The surface we are looking at belongs to a protein-tyrosine-phosphatase from Pseudomonadota. Made largely of loops, it mixes charged side chains with a few hydrophobic ones, and a 79-residue minibinder covers it with two helices. Every structure and every effect on binding described here is computed, and nothing has been measured.

Here is the target: MHSKIYWIETIANLRLAIMARPRAGDWLQDEISHWKESGVEIVVSLLESEEVSELELELEATFCRQNDIAFISFPIPDRGLPTDTQAALRLASTLTNTGKPVAIHCRAGIGRSSIMAAAVLITAGFTPEEALHAIQKARGLPIPDTDNQRNWVLELKS

And here is the starting binder: NFPGLSPREQKKIHYEKMIRKYKRLYEELKKELAQAKALLKKADPSEKTNYEDMIEEIKEEIKEVKEELAKYKALLAAL

Predicted complex (target, then binder):
């Protein structure tokens, strides 16, 4: 049993997923090996440092690199917004330009992961409404967590 | 790799490991469920559906973990 990777239906050259945080301890290496086997080449963690400690994920970056997965930390407050919208958009542009399969996680893979994934999709040419629809279809439940998060996505400009 | 162990002994070690891993995951999911229920109690009306959906997803994960535990316990008992 492995944590689910929610691949978003996109255009041909954009491979993007959201997911919940990996399970720690005895599960962590198995979870990350499964990401590699599933084709993930870049992982973006949106967890804050306090969450990393709480969830026992300090070795996530190391294990990603050992599996040839690039690891990027871009903390977003839980149930919140990127503190710097322009930094989020720069990250979205960087991810889109790699052409590599990207998986984005927060704690549950619903709120923060959805808004960062939406920023990637919008940078790639989706309208905000198209991005949210595609992410919700992949995740299989309402996304994101809050009205403020939804409005942040709806107000992004390509 | 256990070169001095029979196939049966290798299976026993594997099943016992999986039982321990799933028991830990079950306890973590129970904590997450309690946290999600506490957040639902404090949630604004516009956020209640999101927490309710999260809670149902955690309950489904718990169901899956219980099924995996039962599977490995049965495999161990059949050795």
């Amino acid at each position: 049993m492995h944590s689910k990777i929610y691949w978003i239906e996109t255009i041909a050259n954009l491979r993007l997923a959201i997911m919940a945080r990996p399970r720690a301890g005895d599960w962590l290496q198995d979870e990350i090996s499964h990401w590699k086997e599933s084709g993930v080449e870049i992982v973006v963690s949106l967890l804050e440092s306090e969450e990393v400690s709480e969830l026992e994920l300090e070795l996530e970056a190391t294990f990603c690199r050992q599996n040839d997965i690039a690891f990027i930390s871009f903390p977003i407050p839980d149930r919140g917004l990127p503190t710097d919208t322009q930094a989020a958009l720069r990250l979205a542009s960087t991810l889109t330009n790699t052409g590599k399969p990207v998986a984005i996680h927060c704690r549950a893979g619903i709120g923060r992961s959805s808004i960062m994934a939406a920023a990637v999709l919008i940078t790639a040419g989706f309208t905000p409404e198209e991005a949210l629809h595609a992410i919700q279809k992949a995740r299989g439940l309402p996304i994101p967590d809050t009205d403020n998060q939804r409005n942040w996505v709806l107000e992004l400009k390509s | 790799n256990f070169p001095g162990l029979s196939p049966r002994e290798q299976k026993k070690i594997h099943y016992e490991k999986m039982i321990r891993k799933y028991k830990r995951l079950y306890e973590e999911l129970k904590k997450e469920l309690a946290q999600a229920k506490a957040l639902l109690k404090k949630a604004d009306p516009s956020e209640k559906t999101n927490y309710e959906d999260m809670i149902e997803e955690i309950k489904e994960e718990i169901k899956e973990v219980k099924e995996e535990l039962a599977k490995y316990k049965a495999l161990l008992a059949a050795l």

Each variant is built from, and compared with, the best design so far, which we call the parent.

## Variant 1: E32P+E57I

We begin with two of the binder's glutamates. Glu32, on helix 1, forms salt bridges with the target's Arg21 and Arg23, while Glu57, on helix 2, pairs with its Arg139. Our calculations indicate that E32P+E57I strongly disfavors complex formation, so we keep the parent. No reliable binding geometry emerges. Losing the charge pairs could explain that, as could putting proline in a helix.

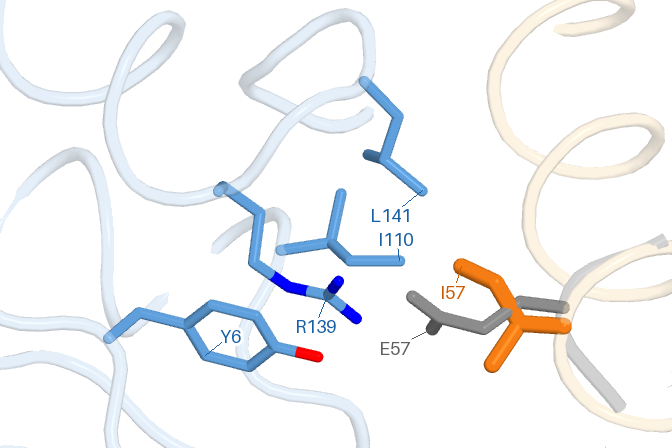
E57I overlaid on the parent's pose, with the old side chain gray, the new one orange, and target Tyr6, Ile110, Arg139 and Leu141 blue. Throughout, dashed lines are the polar contacts of just the one model drawn; the discussion ignores those that don't recur across predictions.

## Variant 2: Y22E+E32F

Binder Tyr22, on helix 1, rests against target Met1 and Trp27 and hydrogen-bonds to the Met1 backbone. It changes along with the arginine-bound Glu32. Modeling suggests that, with Y22E+E32F, the binder loses much of its affinity, and the parent stays. The complex is too uncertain to read, but both substitutions plausibly mismatch their surroundings: an acid beside hydrophobic groups, an uncharged ring beside arginines.

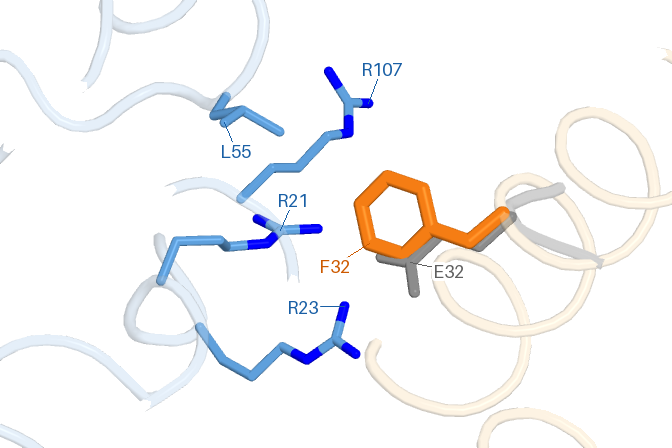
E32F laid onto the parent's pose, near target Arg21, Arg23, Leu55 and Arg107.

## Variant 3: K21M+K41A

Now take two lysines on binder helix 1. Lys21 lies against target Asp26 and Trp27, with a backbone hydrogen bond to Trp27 and a salt bridge to Asp30; Lys41 has no lasting partner. In the prediction, K21M+K41A seems to hurt badly, and we drop it. Without a trustworthy placement of the binder, contacts cannot tell us which substitution is responsible.

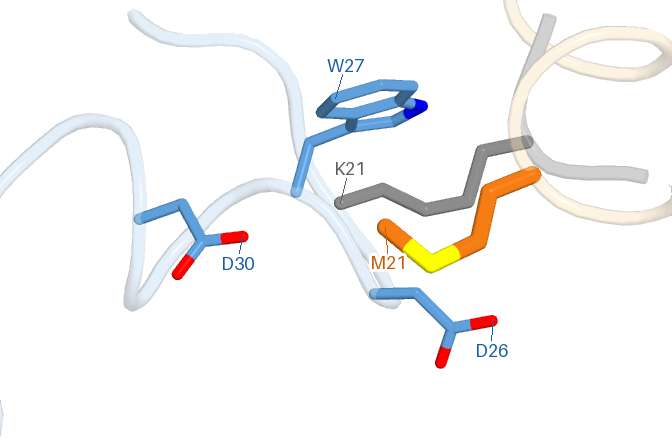
K21M beside target Asp26, Trp27 and Asp30.

## Variant 4: M54Y

Met54, on binder helix 2, makes no sustained contact with the target. Our calculations indicate that M54Y favors complex formation, making this the new parent. The tyrosine settles against target Ala108 and Ile110, and its broad, rigid ring probably covers this hydrophobic patch better than flexible methionine does. Elsewhere, binder Glu32 trades target Arg23 for Arg107, binder Gln35 hydrogen-bonds to that same Arg107, and binder Val65 leaves target Met1.

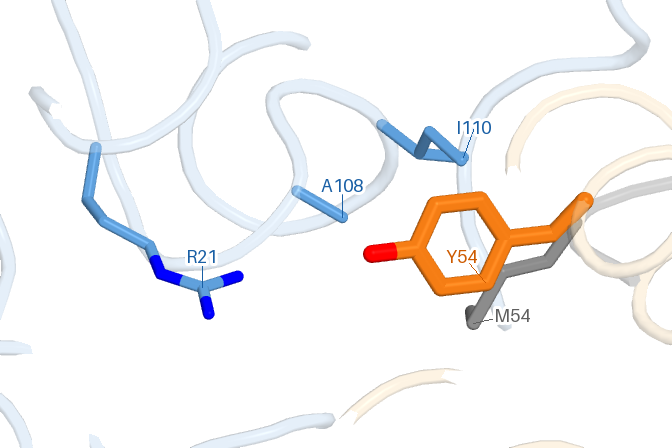
M54Y with target Arg21, Ala108 and Ile110.

## Variant 5: D53I+E57Y

Staying on helix 2, binder Asp53 touches target Leu141, and binder Glu57 pairs with target Arg139. Modeling suggests a large loss of affinity upon D53I+E57Y, so the parent stands. The isoleucine meets target Pro142 instead, and the tyrosine leans on Arg139 without balancing its charge. Binder Asn50 and Glu61 also lose their links to target Pro144 and Arg23, respectively. The new packing apparently cannot repay the lost polar interactions.

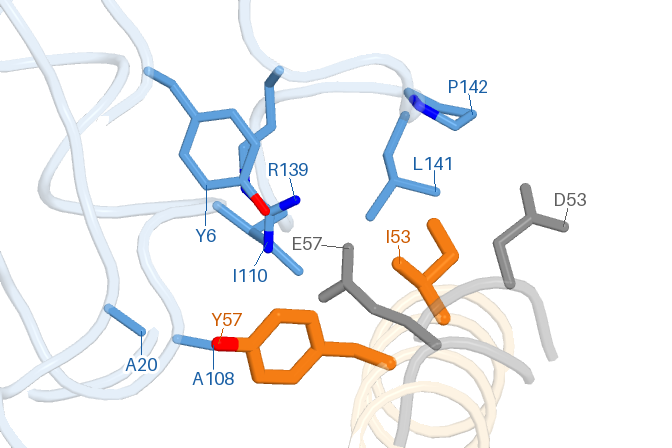
D53I+E57Y among target residues including Arg139, Leu141 and Pro142.

## Variant 6: Y22M+E64W

Both of these binder positions sit near the target's Met1. Tyr22 contacts it along with target Trp27, while Glu64, on helix 2, only grazes it. Y22M+E64W seems to hurt predicted binding severely and is set aside. No dependable complex is found. The missing tyrosine ring, the added bulk of tryptophan, or both might be to blame.

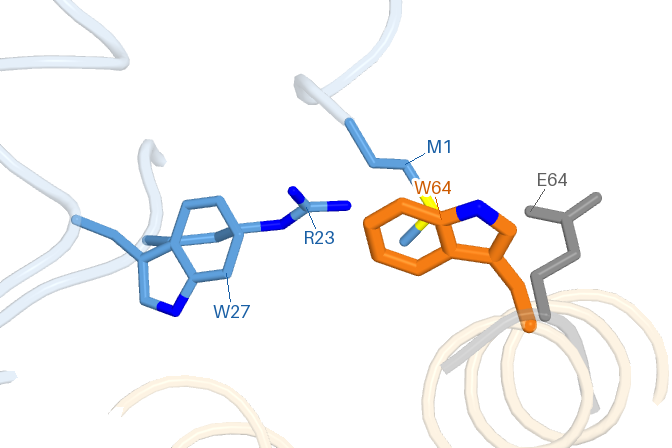
E64W superimposed on the parent's pose, with target Met1, Arg23 and Trp27.

## Variant 7: R20Y+E32W

On binder helix 1, Arg20 has no regular partner, whereas Glu32 bridges target Arg21 and Arg107. Our calculations indicate that R20Y+E32W heavily disfavors the complex, and we stay with the parent. The binder's position becomes uncertain. Removing the acid at position 32 is a recurring suspect, although so far it has always had company.

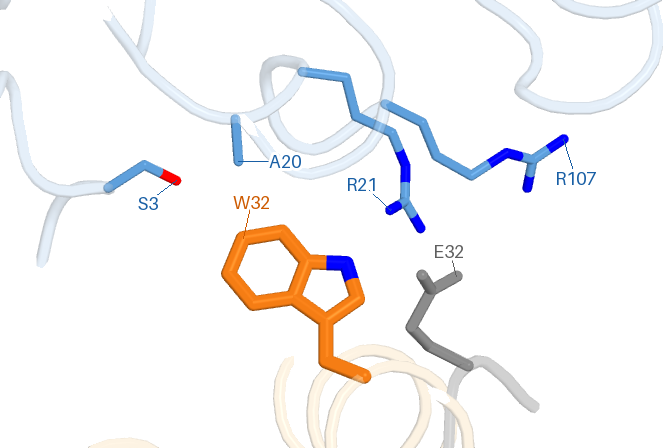
E32W near target Ser3, Ala20, Arg21 and Arg107.

## Variant 8: K21L+R24H

Binder Lys21 engages target Asp26, Trp27 and Asp30, and one helical turn along, binder Arg24 forms a salt bridge with target Glu56. Modeling suggests that K21L+R24H costs a great deal of affinity, so neither substitution is kept. The binder docks differently, with the leucine against target Gly25 and Glu56, and the histidine hydrogen-bonded to Glu56 and the target's Glu54 backbone. These contacts presumably make a poor replacement for the hold around Trp27.

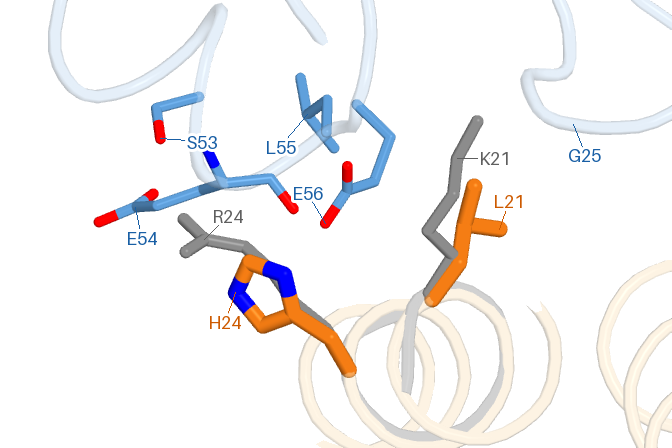
K21L+R24H near target Gly25, Glu54 and Glu56, with the parent laid onto the new pose.

## Variant 9: E32D+E64D

Here two binder acids each shorten by one carbon: Glu32, paired with target Arg21 and Arg107, and Glu64, which brushes target Met1. E32D+E64D seems to do little to predicted binding, and the parent remains. Asp32 keeps the Arg21 bridge while the binder shifts, gaining contacts with target Ala24, Gly140 and Pro142 but losing others with Met1, Arg79 and Arg107. Charge may matter more than reach at position 32.

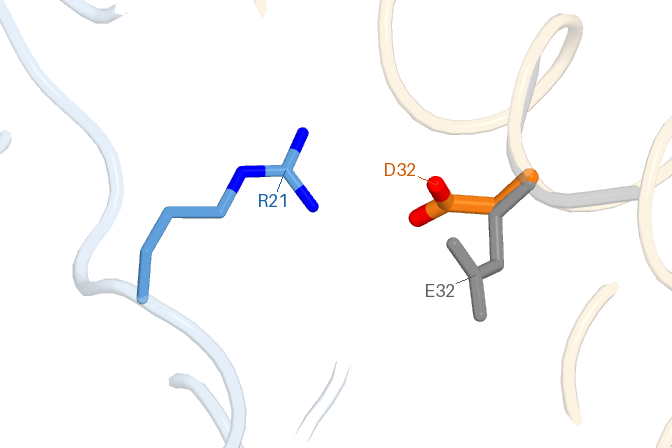
E32D and target Arg21, with the parent overlaid on the new pose.

## Variant 10: K21E+E57W

This variant alters a salt bridge on each helix, from binder Lys21 to target Asp30 and from binder Glu57 to target Arg139. Our calculations indicate that K21E+E57W sharply disfavors complex formation, and it goes no further. There is no credible structure to inspect. A glutamate at 21 would probably repel the target's nearby aspartates, and tryptophan offers Arg139 no countercharge.

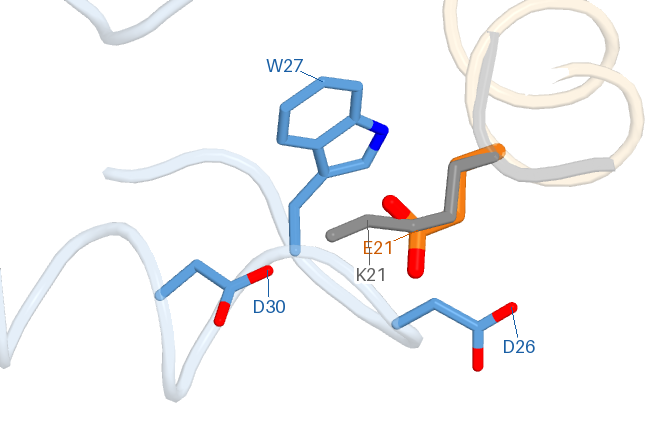
K21E placed on the parent's pose, beside target Asp26, Trp27 and Asp30.

## Variant 11: L39D+N50T

Leu39, on binder helix 1, has no persistent target contact, while Asn50, on helix 2, hydrogen-bonds to the backbone of target Pro144. Modeling suggests that the binder gains affinity upon L39D+N50T, and both pass into the new parent. Thr50 nestles against target Pro142 and hydrogen-bonds to its backbone, while Asp39 stays unengaged. Binder Glu47 picks up target Thr146, and binder Gln35 releases target Arg107. Threonine's hydroxyl and methyl plausibly suit this proline-containing loop, but we cannot divide the credit between the substitutions.

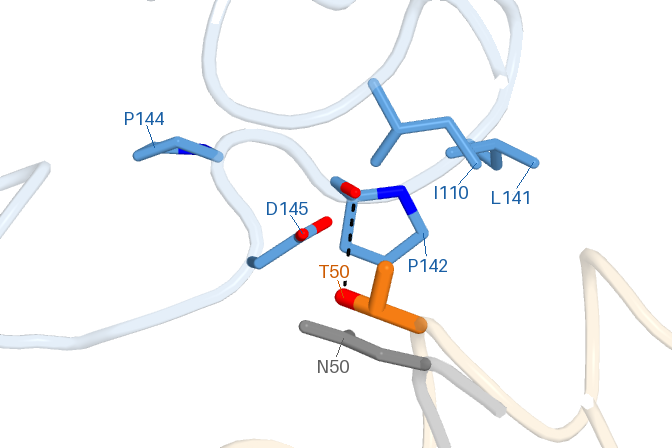
N50T with target Ile110, Leu141, Pro142, Pro144 and Asp145.

## Variant 12: K21M+T49A

We return to binder Lys21, partner of target Asp30, and add binder Thr49, on helix 2, which touches target Pro142. K21M+T49A seems to make little difference in the model and is not adopted. Ala49 barely reaches Pro142. Met21 gives up the salt bridge but preserves the packing on target Asp26 and Trp27 and the backbone hydrogen bond. The charge therefore looks dispensable here, and variant 3 may reflect K41A or its different parent.

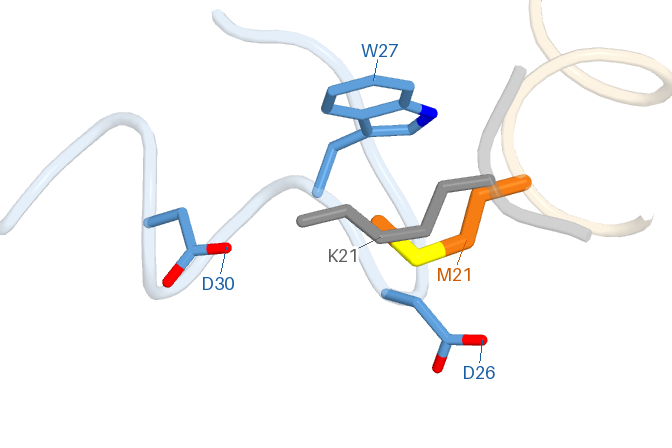
K21M with target Asp26, Trp27 and Asp30.

## Variant 13: S46G

Ser46, early in binder helix 2, hydrogen-bonds to target Asp147. Our calculations indicate that S46G is roughly neutral toward complex formation, so serine stays. Glycine makes no stable contact, which suggests that this hydrogen bond is worth little, perhaps because water can replace it.

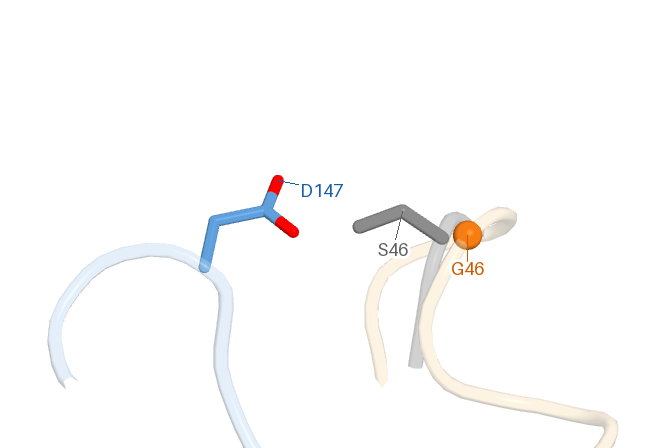
S46G next to target Asp147.

## Variant 14: K21W+R24Y

Aromatic rings now replace binder Lys21, beside target Asp26, Trp27 and Asp30, and binder Arg24, paired with target Glu56. Modeling suggests that affinity falls steeply with K21W+R24Y, and we keep the parent. The binder cannot be placed with confidence. Tryptophan may be too bulky for position 21, though this pair does not isolate it.

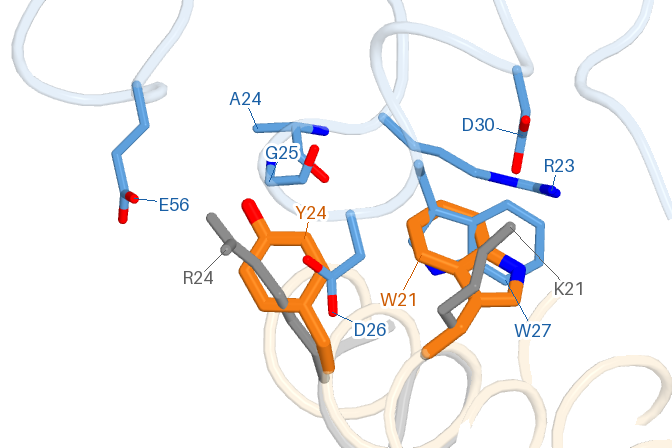
K21W+R24Y overlaid on the parent's pose, near target Ala24, Asp26, Trp27, Asp30 and Glu56.

## Variant 15: R24S+E47D

Binder Arg24 pairs with target Glu56, and binder Glu47, on helix 2, bridges to target Arg79 and touches Thr146. R24S+E47D seems to leave predicted binding about where it was, so the parent is unchanged. Ser24 has no lasting partner, and Asp47 sits near the like-charged target Asp147. Meanwhile, binder Asp39 takes over the Arg79 salt bridge, which may offset the losses.

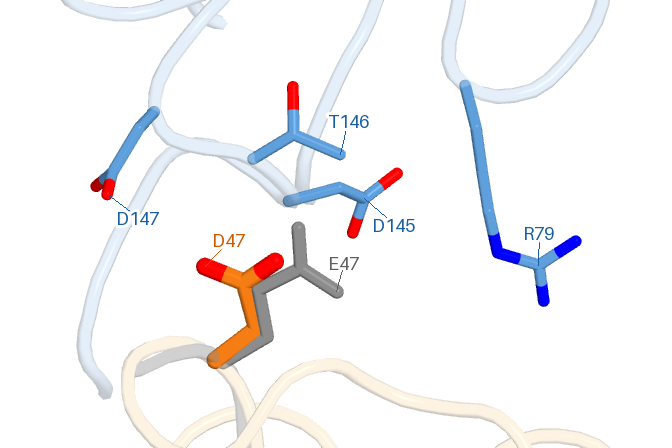
E47D among target Arg79, Asp145, Thr146 and Asp147.

## Variant 16: R24Y+E32D

Two familiar substitutions come together, at binder Arg24, which pairs with target Glu56, and binder Glu32, which pairs with target Arg21 and Arg107. Our calculations indicate that R24Y+E32D favors complex formation, and it becomes the parent.

Tyr24 lies against target Ala24 and hydrogen-bonds to Glu56. Asp32 holds Arg21, now joined by binder Glu28. Farther off, binder Glu47 trades target Arg79 for the backbone of target Asp147, binder Asp44 approaches that same acid, and binder Glu64 loses its packing on target Met1. Tyrosine may help by adding packing while keeping a polar link, but the gain belongs to the pair.

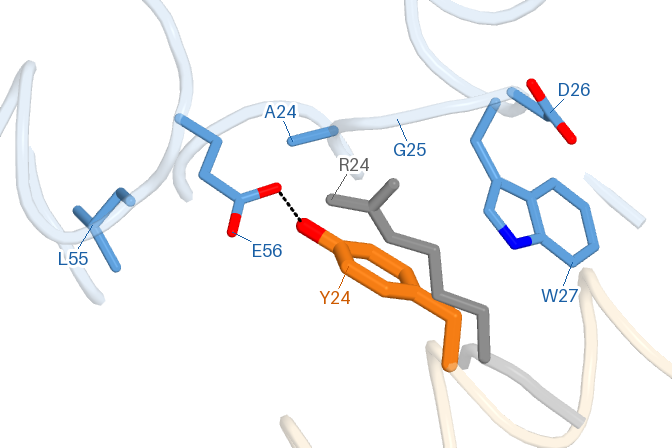
R24Y with target residues including Ala24, Trp27 and Glu56.

## Variant 17: D32H

Binder Asp32, in its salt bridge with target Arg21, now changes alone. Modeling suggests that the binder loses much of its affinity upon D32H, so aspartate stays. No convincing arrangement of the two proteins emerges. Histidine is larger and mostly uncharged, and the simplest reading of everything tried here is that Arg21 needs an acidic partner at position 32.

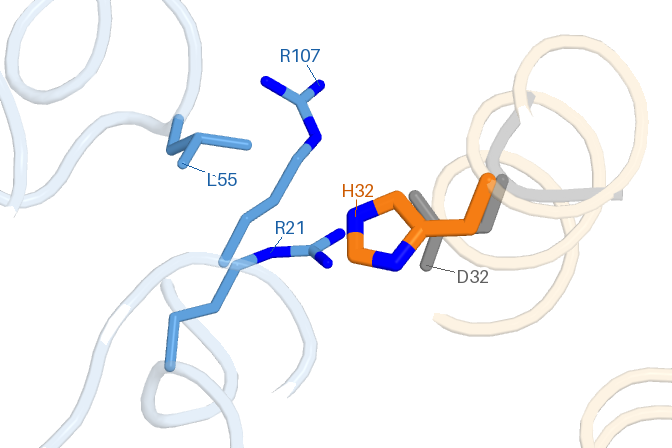
D32H laid onto the parent's pose, near target Arg21, Leu55 and Arg107.

## Variant 18: K21M+E64K

Binder Lys21 still contacts target Asp26, Trp27 and Asp30, while binder Glu64 only skims target Met1. K21M+E64K seems to do next to nothing in the prediction, and we retain the parent. Met21 again keeps the packing and backbone hydrogen bond without the salt bridge, and Lys64 remains marginal. Neither original charge appears essential.

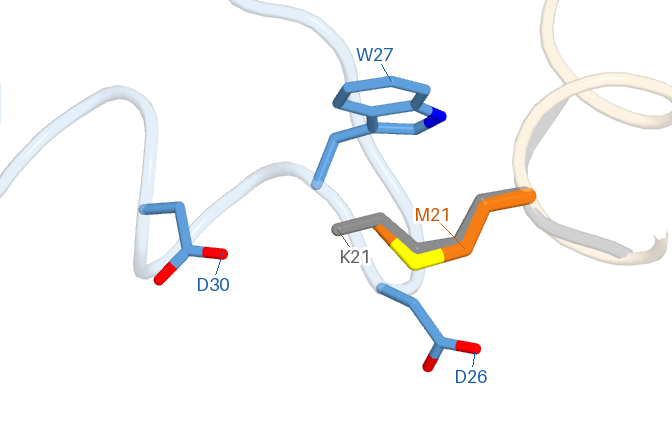
K21M alongside target Asp26, Trp27 and Asp30.

## What this target wants

The best design overall is variant 16, carrying R24Y+E32D+L39D+N50T+M54Y. It is predicted to bind far better than the start, with a confidently modeled interface.

Here is its sequence: NFPGLSPREQKKIHYEKMIRKYKYLYEELKKDLAQAKADLKKADPSEKTTYEDYIEEIKEEIKEVKEELAKYKALLAAL

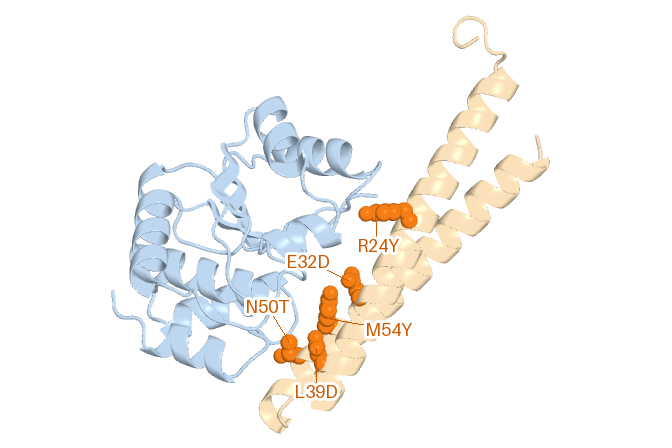
The final complex, with the target pale blue, the binder pale orange, and side chains that differ from the start as orange spheres.

On binder helix 1, the predictions favor an acid at position 32 facing target Arg21, supported by binder Glu28. They favor keeping binder Lys21, Tyr22 and Leu25 around target Trp27. Position 21 seems to suit a long, unbranched side chain, since methionine is tolerated in two of its three pairings. Tyrosine at 24, gained together with Asp32, reaches target Ala24 and Glu56.

On helix 2, the clearest preference is tyrosine at 54 over target Ala108 and Ile110, the only gain traced to a single substitution. The predictions also favor threonine at 50 against target Pro142, introduced together with binder Asp39, and keeping binder Asp53 and Glu57 opposite target Leu141 and Arg139. Binder positions 46, 47 and 49 look more forgiving, as does the charge at 64.

Above all, the predictions argue against removing the acid at 32. Less firmly, because the evidence comes from paired substitutions, they argue against hydrophobic residues at 57, losing the ring at 22, and leucine, glutamate or tryptophan at 21.